Client: One arginine stands out at this site, the only positively charged residue among greasy strands and small polar loops. The target is an NfeD-like C-terminal domain-containing protein from Actinomycetota, possibly one domain of it, and the binder is an antibody Fv. These are the starting sequences.

Target: MTPTSPLGSQVPDDASQDLVGTIGWVTVPIVIGHPGEVVVPVRGGTEAFAAWSDEPVAKNTRVVVVECRTARSVSVSPLNLG

Starting design, VH and VL: VH: QVQLKQSGPGLVQPSQSLSITCTVSGFSRTNPMVHWVRQSPGKGLEWLGVILGGGKTFYNTPFTSRLSINKDNSKSQVFFKMNSLQSNDTAIYYCARGDTDGQLALDYWGQGTLVTVSA VL: DILLTQSPVILSVSPGERVSFSCRASQSIDDDLHWYQQRTNGSPRLLIKYADELEDGIPSRFSGSGSGTDFTLSINSVESEDIADYYCQQLLTFPSTFGAGTKLELK

In silico complex, binder last:
Amino acid sequence: MTPTSPLGSQVPDDASQDLVGTIGWVTVPIVIGHPGEVVVPVRGGTEAFAAWSDEPVAKNTRVVVVECRTARSVSVSPLNLG
Amino acid sequence: QVQLKQSGPGLVQPSQSLSITCTVSGFSRTNPMVHWVRQSPGKGLEWLGVILGGGKTFYNTPFTSRLSINKDNSKSQVFFKMNSLQSNDTAIYYCARGDTDGQLALDYWGQGTLVTVSA
Amino acid sequence: DILLTQSPVILSVSPGERVSFSCRASQSIDDDLHWYQQRTNGSPRLLIKYADELEDGIPSRFSGSGSGTDFTLSINSVESEDIADYYCQQLLTFPSTFGAGTKLELK
């Protein structure tokens, strides 16, 4: 069994810059101008974030956090094209 | 058959730049991320950075000021450049890639380029 | 950065013996731990991905286990071709890090 589903967003720490470089998965598709959702492994569990990207990103795509926008939102990039 | 072939010189003078080209064949229709890793007796295997399929890069902190990774997807080539080499940069330099599914494990590695920085 | 500590530094065994390699992470990395073999003068070769998934083309005598912080690579019957250095790697977050390696040698 892979990671458990978090109950909403987990942001216990204010160290949001710790997420940059962390790999996660898209759970709600991202479109230009409209956020989706990513799940990121954090402190032994997972945490969901609102996610923006410069390109459309389909559900289940592996992504990396490139920027922490707020405590509950991130910018991401897909690891591979396509 | 997927292959990563590396080119580049082995001997570099201090303060000069190192350039290595990694040519990916066998999966020309995919643009996987490509990692760069070096290996030295003093520090073992050391991750240097990565270029993602779309061209964004991440560099390990000690190298951010002198490392540049670029790619040309039409030629399936990735270009590694590191400036201001010193003797402790003597190492074998590898390019490596993950799977086409965005898998992170490095399933293909180049043959390595031995780089010696003379005194 | 996530520190990976491999032990022991050297394993000396006879052919046919079972061996285990240990890798411990300084913080939980779930199952994002990968094992590599490197023979003398060769490039690293992926053996096990995501702690326990055998890479295609790798002999079934290799296996991996663990999650969180403690991980093990095992060879159930060592062959002479297995003489190499073995490394673990995490890639949960950039920068990726490697363990210092364990050398396997025959008696």

Client: That arginine is R62. What surrounds it?

Consultant: Target I23, V64 and V66 offer greasy strand surface, as does L7 from a loop. L79, N80 and L81 form an edge that mixes greasy and polar character, and D18 and D54 bring negative charge. In the starting design, the heavy chain covers the L79 to L81 edge while the light chain lies along G21 to I23. H: and L: mark binder residues, each chain numbered sequentially from its first residue. Structures and binding effects here are all computed; none is measured.

Client: Start in CDR-H3, with H:Q103E. What does it do?

Consultant: Predicted affinity stays about the same, so the parent sequence is unchanged. H:Q103 has no steady contact with the target, and neither does the glutamate. Nearby H:D101 now rests against target N80, with no visible benefit. A charge placed where nothing meets it probably matters little.

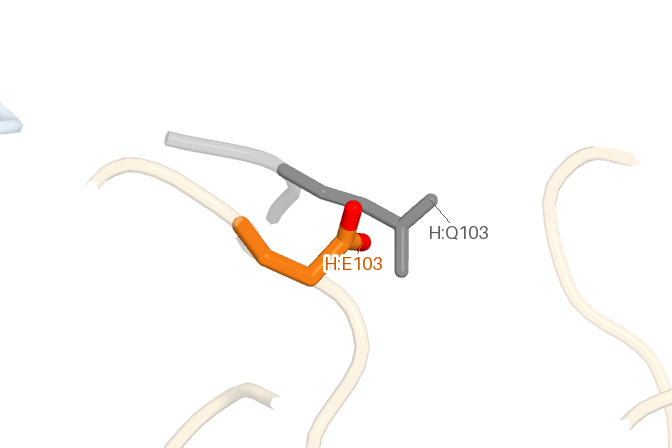
H:Q103E, with the old side chain in gray and the new one in orange; no target residue, which would be blue, is close enough to be drawn. Here and below, any dashes link polar atoms that lie close in one sampled model; some don't hold up in repeat predictions, and the text doesn't count them.

Client: The next mutation is H:K56R, in CDR-H2.

Consultant: It is predicted to bind more tightly, and H:R56 enters the parent sequence. The lysine only leans on target S77. The arginine lies against P3 and V66 and hydrogen-bonds to S5 and S77, although H:N31 loses its packing on L81. Arginine has more hydrogen-bonding groups than lysine, which likely suits these small polar residues.

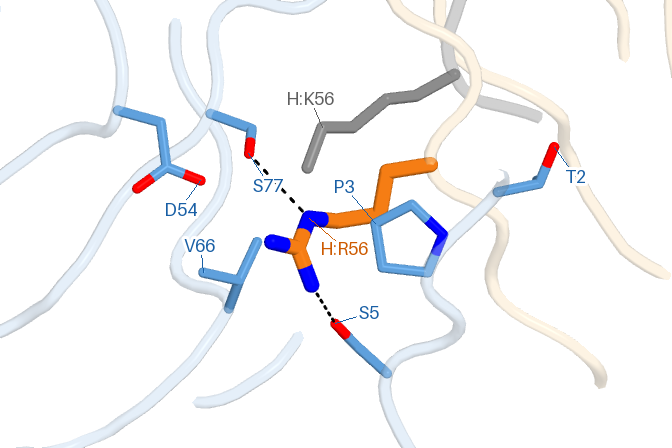
H:K56R beside target P3, S5, V66 and S77.

Client: And H:T100L, back in CDR-H3?

Consultant: No real change is predicted, and the parent sequence keeps its threonine. H:T100 packs against target N80, whereas the leucine makes only marginal contact with it. A greasy side chain probably gains little beside a polar asparagine.

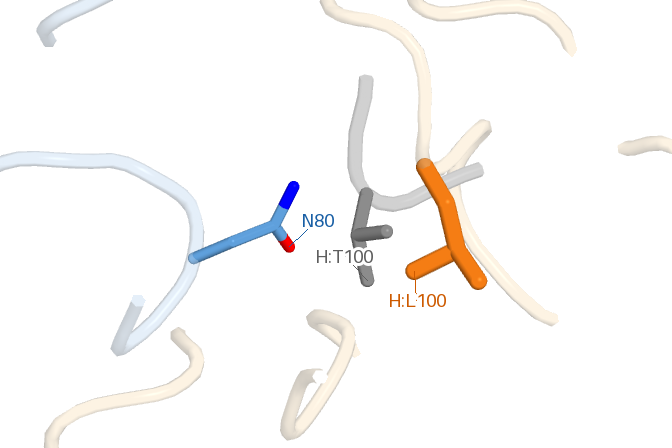
H:T100L near target N80.

Client: On the light chain, L:L92 sits in CDR-L3. What about L:L92F?

Consultant: This step is predicted to impair binding, so L:L92 stays. The leucine packs on target P41 while its backbone pairs with that of I23. Phenylalanine still covers P41, but the backbone pairing is gone and the whole binder settles differently. H:M33 swaps its backbone hydrogen bond to N80 for one with L81, H:G53 loses its own with L79, and H:L104 no longer packs on I23. The larger ring is probably hard to fit without disturbing its neighbours.

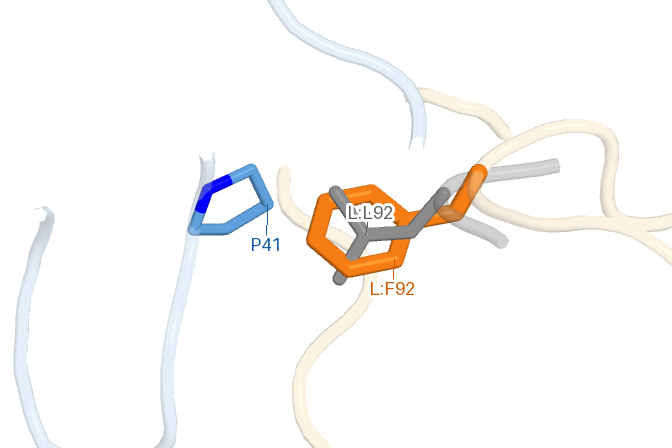
L:L92F against target P41.

Client: Return to CDR-H2. What does H:R56F do?

Consultant: It is predicted to bind more weakly than the parent sequence, which keeps H:R56. The ring still packs on target V66, but the contact with P3 and the hydrogen bonds to S5 and S77 disappear. Phenylalanine's side chain cannot hydrogen-bond to those serines, a likely reason for the loss.

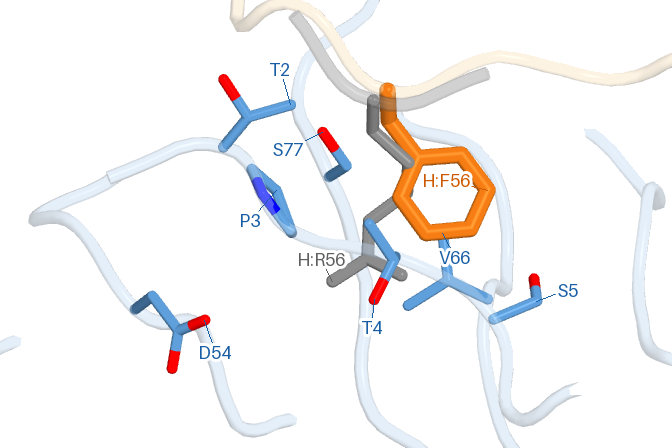
H:R56F among target P3, S5, V66 and S77.

Client: H:G53 is in the same loop. How does H:G53Y fare?

Consultant: Predicted affinity decreases, and the glycine remains. H:G53 shares a backbone-to-backbone hydrogen bond with target L79. Tyrosine packs over L79, N80 and L81 instead, but that bond is lost, as are H:M33's backbone bond to N80 and L:T93's packing on T22. More surface contact doesn't compensate here; the bulk of tyrosine probably gets in the way of the closer backbone fit.

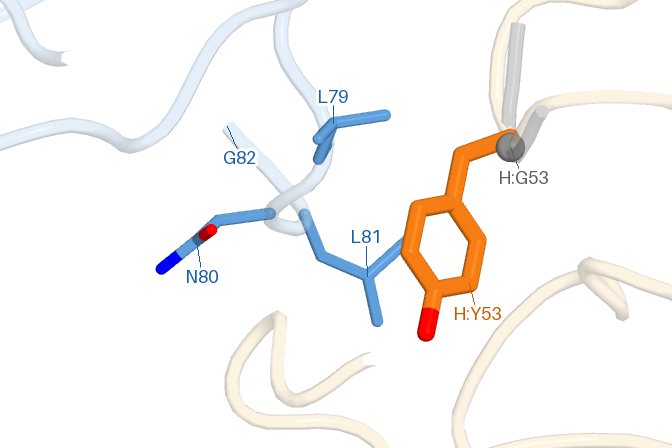
H:G53Y over target L79, N80 and L81.

Client: Would H:R56Y, an aromatic with a hydroxyl, behave differently from phenylalanine?

Consultant: It is also expected to hurt, and H:R56 stays in the parent sequence. Tyrosine finds a hydrogen bond to target D54 and packs on V66 and S77, yet gives up P3 and the bonds to S5 and S77. The binder also shifts: H:M33 and H:R97 pack on L81 and H:D101 on N80, while the backbone bonds from H:M33 to N80 and between H:G53 and L79 vanish, along with L:T93's bond to T22. One hydroxyl probably can't replace the several polar groups of arginine.

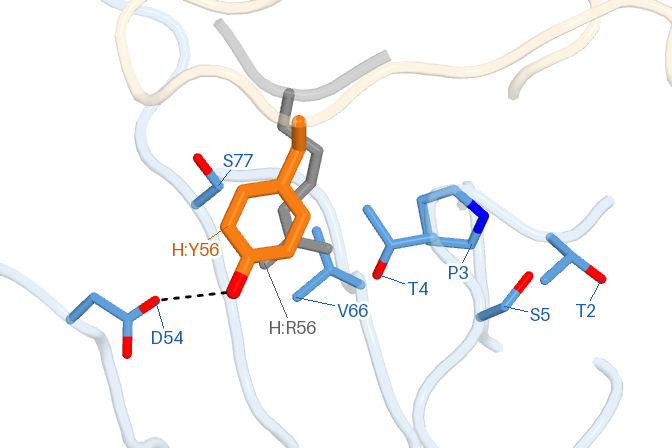
H:R56Y near target D54, V66 and S77.

Client: L:F94 is at the centre of CDR-L3. What happens with L:F94H?

Consultant: Predicted affinity drops sharply, and the parent sequence keeps L:F94. The phenylalanine packs on target L7, G21, I23 and V64, and its backbone pairs with G21. With histidine, the model finds no dependable placement, so its new contacts can't be read. A more polar ring is probably a poor match for this greasy pocket.

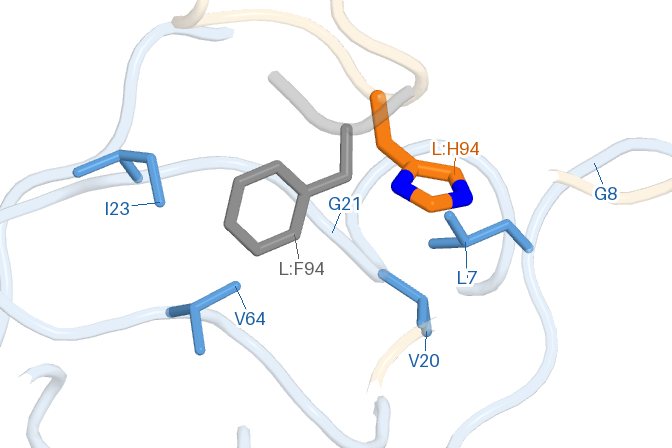
L:F94H laid onto the earlier design's placement, near target L7, G21, I23 and V64.

Client: H:G102, in CDR-H3, lies by the arginine we began with. What does H:G102Y do?

Consultant: It is predicted to bind far more weakly, so the glycine stays. The backbone of H:G102 hydrogen-bonds to target R62; tyrosine packs on R62 instead. The binder shifts, bringing H:F27 onto L81 and H:Q103 onto L79 and L81. In exchange, it loses the backbone bonds from H:M33 to N80 and between H:G53 and L79, plus H:L104's packing on L79. The likely problem is the sheer size of tyrosine in place of glycine.

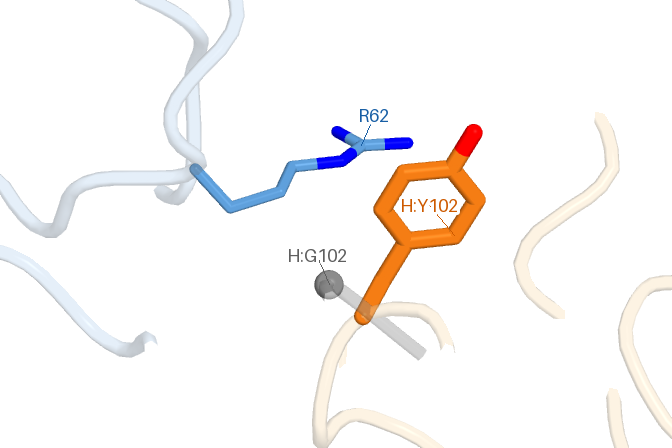
H:G102Y at target R62.

Client: Next is H:G55K, in CDR-H2.

Consultant: Predicted affinity holds level, and the parent sequence stands. The glycine only grazes target T2, and lysine merely grazes T2 and P3. The added length and charge seem to find no firm partner.

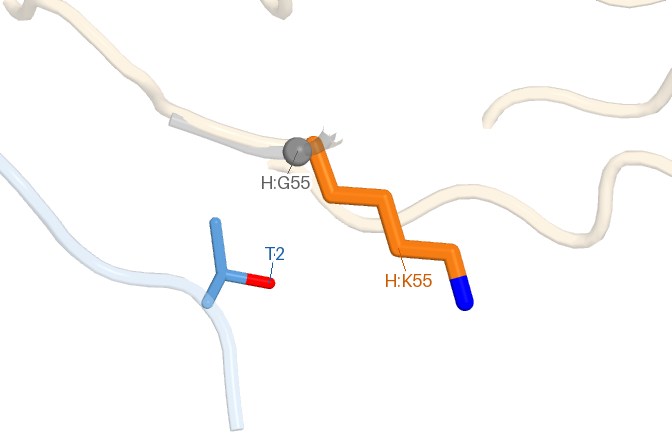
H:G55K near target T2.

Client: H:L104 is a greasy CDR-H3 residue. What does H:L104N do?

Consultant: It is predicted to leave binding about the same, so H:L104 is retained. Leucine packs on target I23 and L79; asparagine makes only slight contact with those two and R62. Meanwhile, H:N31 gains a backbone-to-backbone hydrogen bond with L81, which may offset the lost packing.

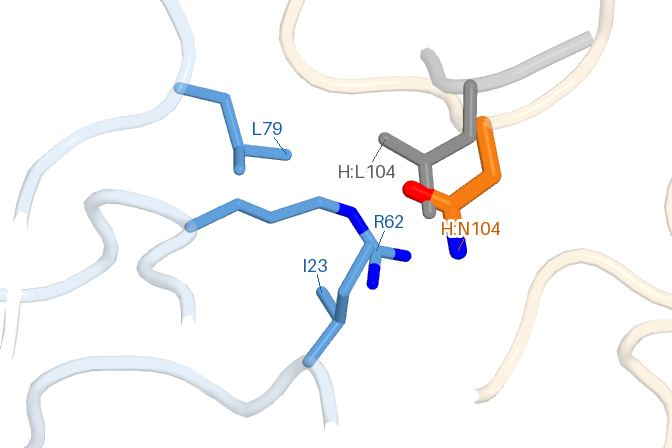
H:L104N beside target I23, R62 and L79.

Client: And H:T57W, in CDR-H2?

Consultant: This mutation is predicted to impair binding, and H:T57 stays. The threonine pairs through its backbone with target P3 and S5 and hydrogen-bonds to T4. Tryptophan keeps just a light touch on P3. The binder shifts too, losing the backbone bonds from H:M33 to N80 and between H:G53 and L79. Such a large side chain probably cannot fit where a small one lies so close to the target.

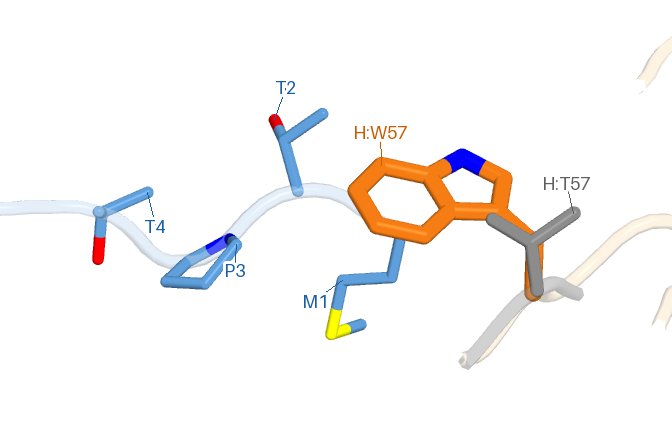
H:T57W by target T2, P3 and T4.

Client: In CDR-H1, what is the effect of H:N31G?

Consultant: It is expected to help, so H:G31 joins H:R56 in the parent sequence. The contacts don't explain why: asparagine only brushes target N80, and glycine only brushes L81.

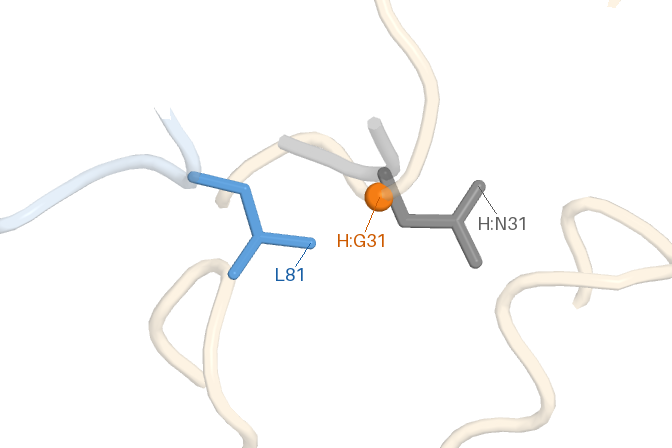
H:N31G near target L81.

Client: H:R29 is close by in CDR-H1. What about H:R29T?

Consultant: It is predicted to bind more weakly, and the arginine stays. H:R29 has only light contact with target L81 and G82, and the threonine has none that lasts. H:T30 gains packing and a backbone-to-backbone hydrogen bond with L81, and H:Q103 packs on L79, but neither rescues the step. Threonine is probably too short to reach what arginine can.

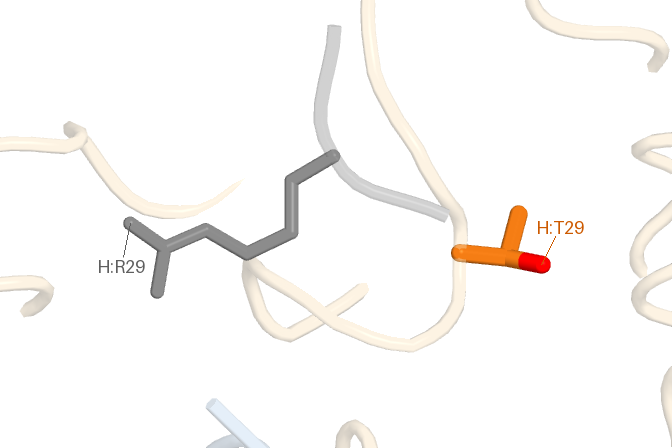
H:R29T, with the old binder laid onto the new placement; no target residue is close enough to be drawn.

Client: H:L52 is in CDR-H2. How does H:L52F do?

Consultant: A large loss of affinity is predicted, so the leucine remains. H:L52 packs on target L79. With phenylalanine, the model can't settle on a reliable arrangement, leaving no new contacts to interpret. Both side chains are greasy, so the ring's extra size is the likelier trouble.

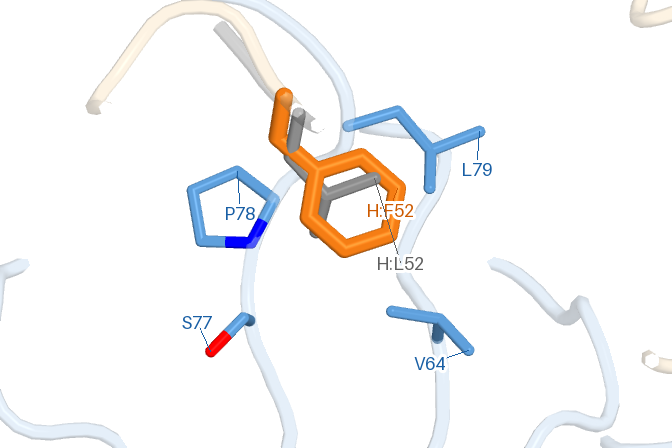
H:L52F laid onto the earlier design's placement, near target V64, S77, P78 and L79.

Client: Back to CDR-L3, this time with L:L92Q.

Consultant: Predicted affinity increases, and L:Q92 enters the parent sequence. Glutamine keeps both the packing on target P41 and the backbone pairing with I23, which phenylalanine loses. L:T93 also gains a hydrogen bond to the backbone of T22. A polar side chain without a bulky ring probably suits this position.

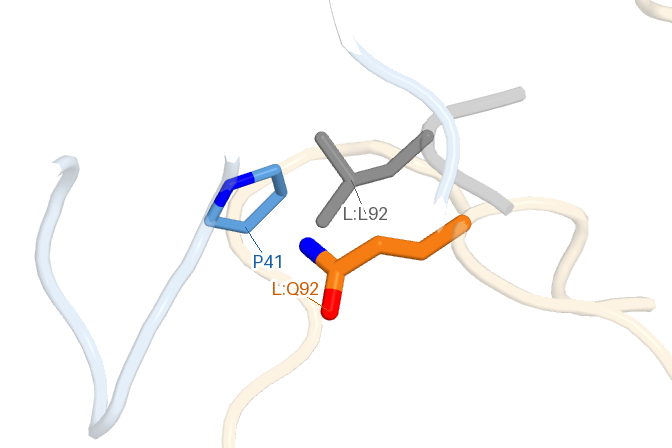
L:L92Q against target P41.

Client: The next step joins two CDR mutations, H:G102N/L:T93K. What do they do together?

Consultant: The pair is predicted to improve binding, and both enter the parent sequence. H:N102 has no steady contact, so the glycine's backbone bond to target R62 is gone. L:T93 hydrogen-bonds to T22 and to the backbone of G21 and T22; lysine keeps the packing on T22 but reaches the backbone of D18 instead. Lysine's positive charge may suit the neighbourhood of acidic D18, but neither mutation is tested alone, so the gain can't be assigned to one.

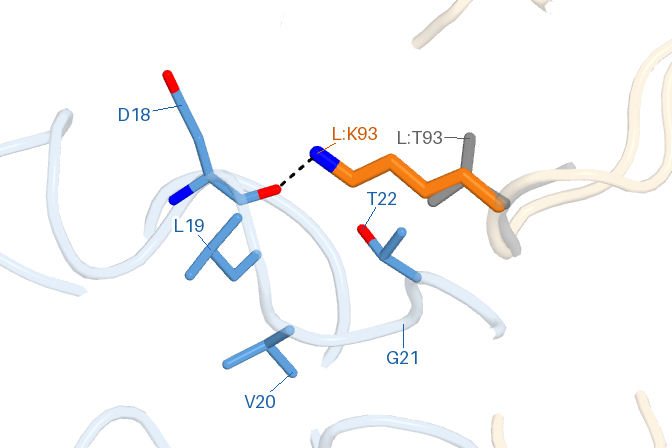
L:T93K, from the paired step, near target D18, G21 and T22.

Client: And H:L104W, at the CDR-H3 position where asparagine was tried?

Consultant: It is predicted to bind far more weakly, so H:L104 stays. Tryptophan packs on target R62 and L79 but loses I23. Asparagine also loosens the hold on I23 without a predicted penalty, so that loss alone is a poor explanation; tryptophan's bulk is the likelier one.

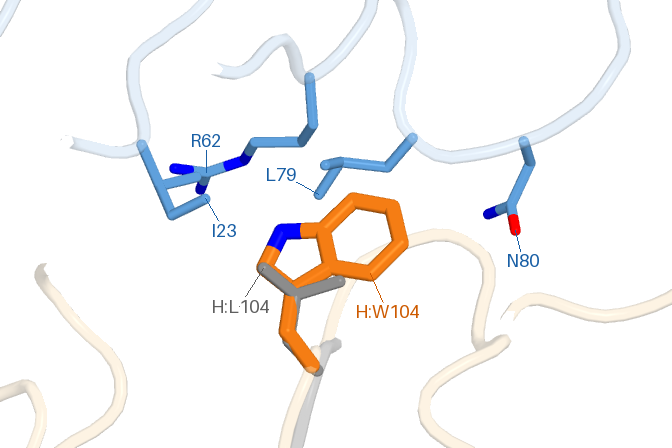
H:L104W near target I23, R62 and L79.

Client: Which design comes out best overall?

Consultant: It is the parent sequence as it now stands, carrying H:N31G, H:K56R, H:G102N, L:L92Q and L:T93K. It is predicted to bind far more tightly than the starting design.

Final design, VH and VL: VH: QVQLKQSGPGLVQPSQSLSITCTVSGFSRTGPMVHWVRQSPGKGLEWLGVILGGGRTFYNTPFTSRLSINKDNSKSQVFFKMNSLQSNDTAIYYCARGDTDNQLALDYWGQGTLVTVSA VL: DILLTQSPVILSVSPGERVSFSCRASQSIDDDLHWYQQRTNGSPRLLIKYADELEDGIPSRFSGSGSGTDFTLSINSVESEDIADYYCQQLQKFPSTFGAGTKLELK

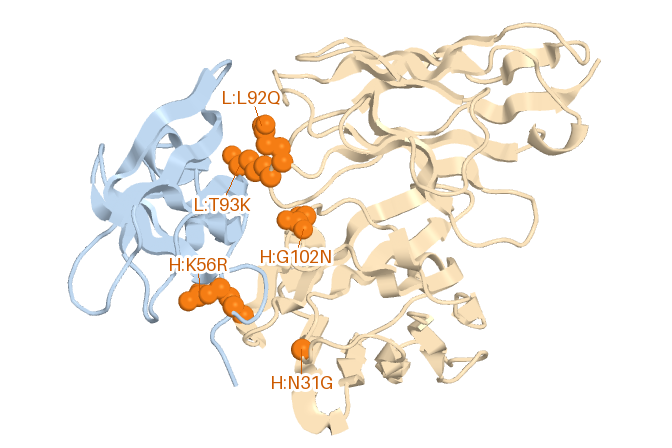
The whole final complex, with the target in pale blue, the binder in pale orange and the side chains that differ from the start as orange spheres.

Client: So what does this target want from a binder?

Consultant: The predictions favor a greasy aromatic at L:94, where phenylalanine fills the pocket formed by target L7, G21, I23 and V64, and a leucine at H:52 against L79. Histidine at the first and phenylalanine at the second are both predicted to be very costly.

At H:56 they favor arginine, which combines packing on P3 and V66 with hydrogen bonds to S5 and S77; neither aromatic tried there matches it. Arginine is also preferred to threonine at H:29, where in the final design it hydrogen-bonds to the backbone of L81.

Small residues suit H:53 and H:57, which lie close to the target's backbone. Several of the weaker variants lose the backbone bonds from H:M33 to N80 and between H:G53 and L79, so that edge looks worth protecting, though other contacts change as well.

At L:92, glutamine is favored over leucine, and phenylalanine is disfavored. H:104 tolerates leucine or asparagine but not tryptophan. Glycine is favored over asparagine at H:31, for reasons the contacts don't show. Lysine at L:93 and asparagine at H:102 are favored only as a pair, while tyrosine at H:102 is strongly disfavored.

The changes tried at H:55, H:100 and H:103 make little predicted difference. Above all, the predictions warn against adding bulk where the binder already fits closely, even when the larger side chain touches more of the target.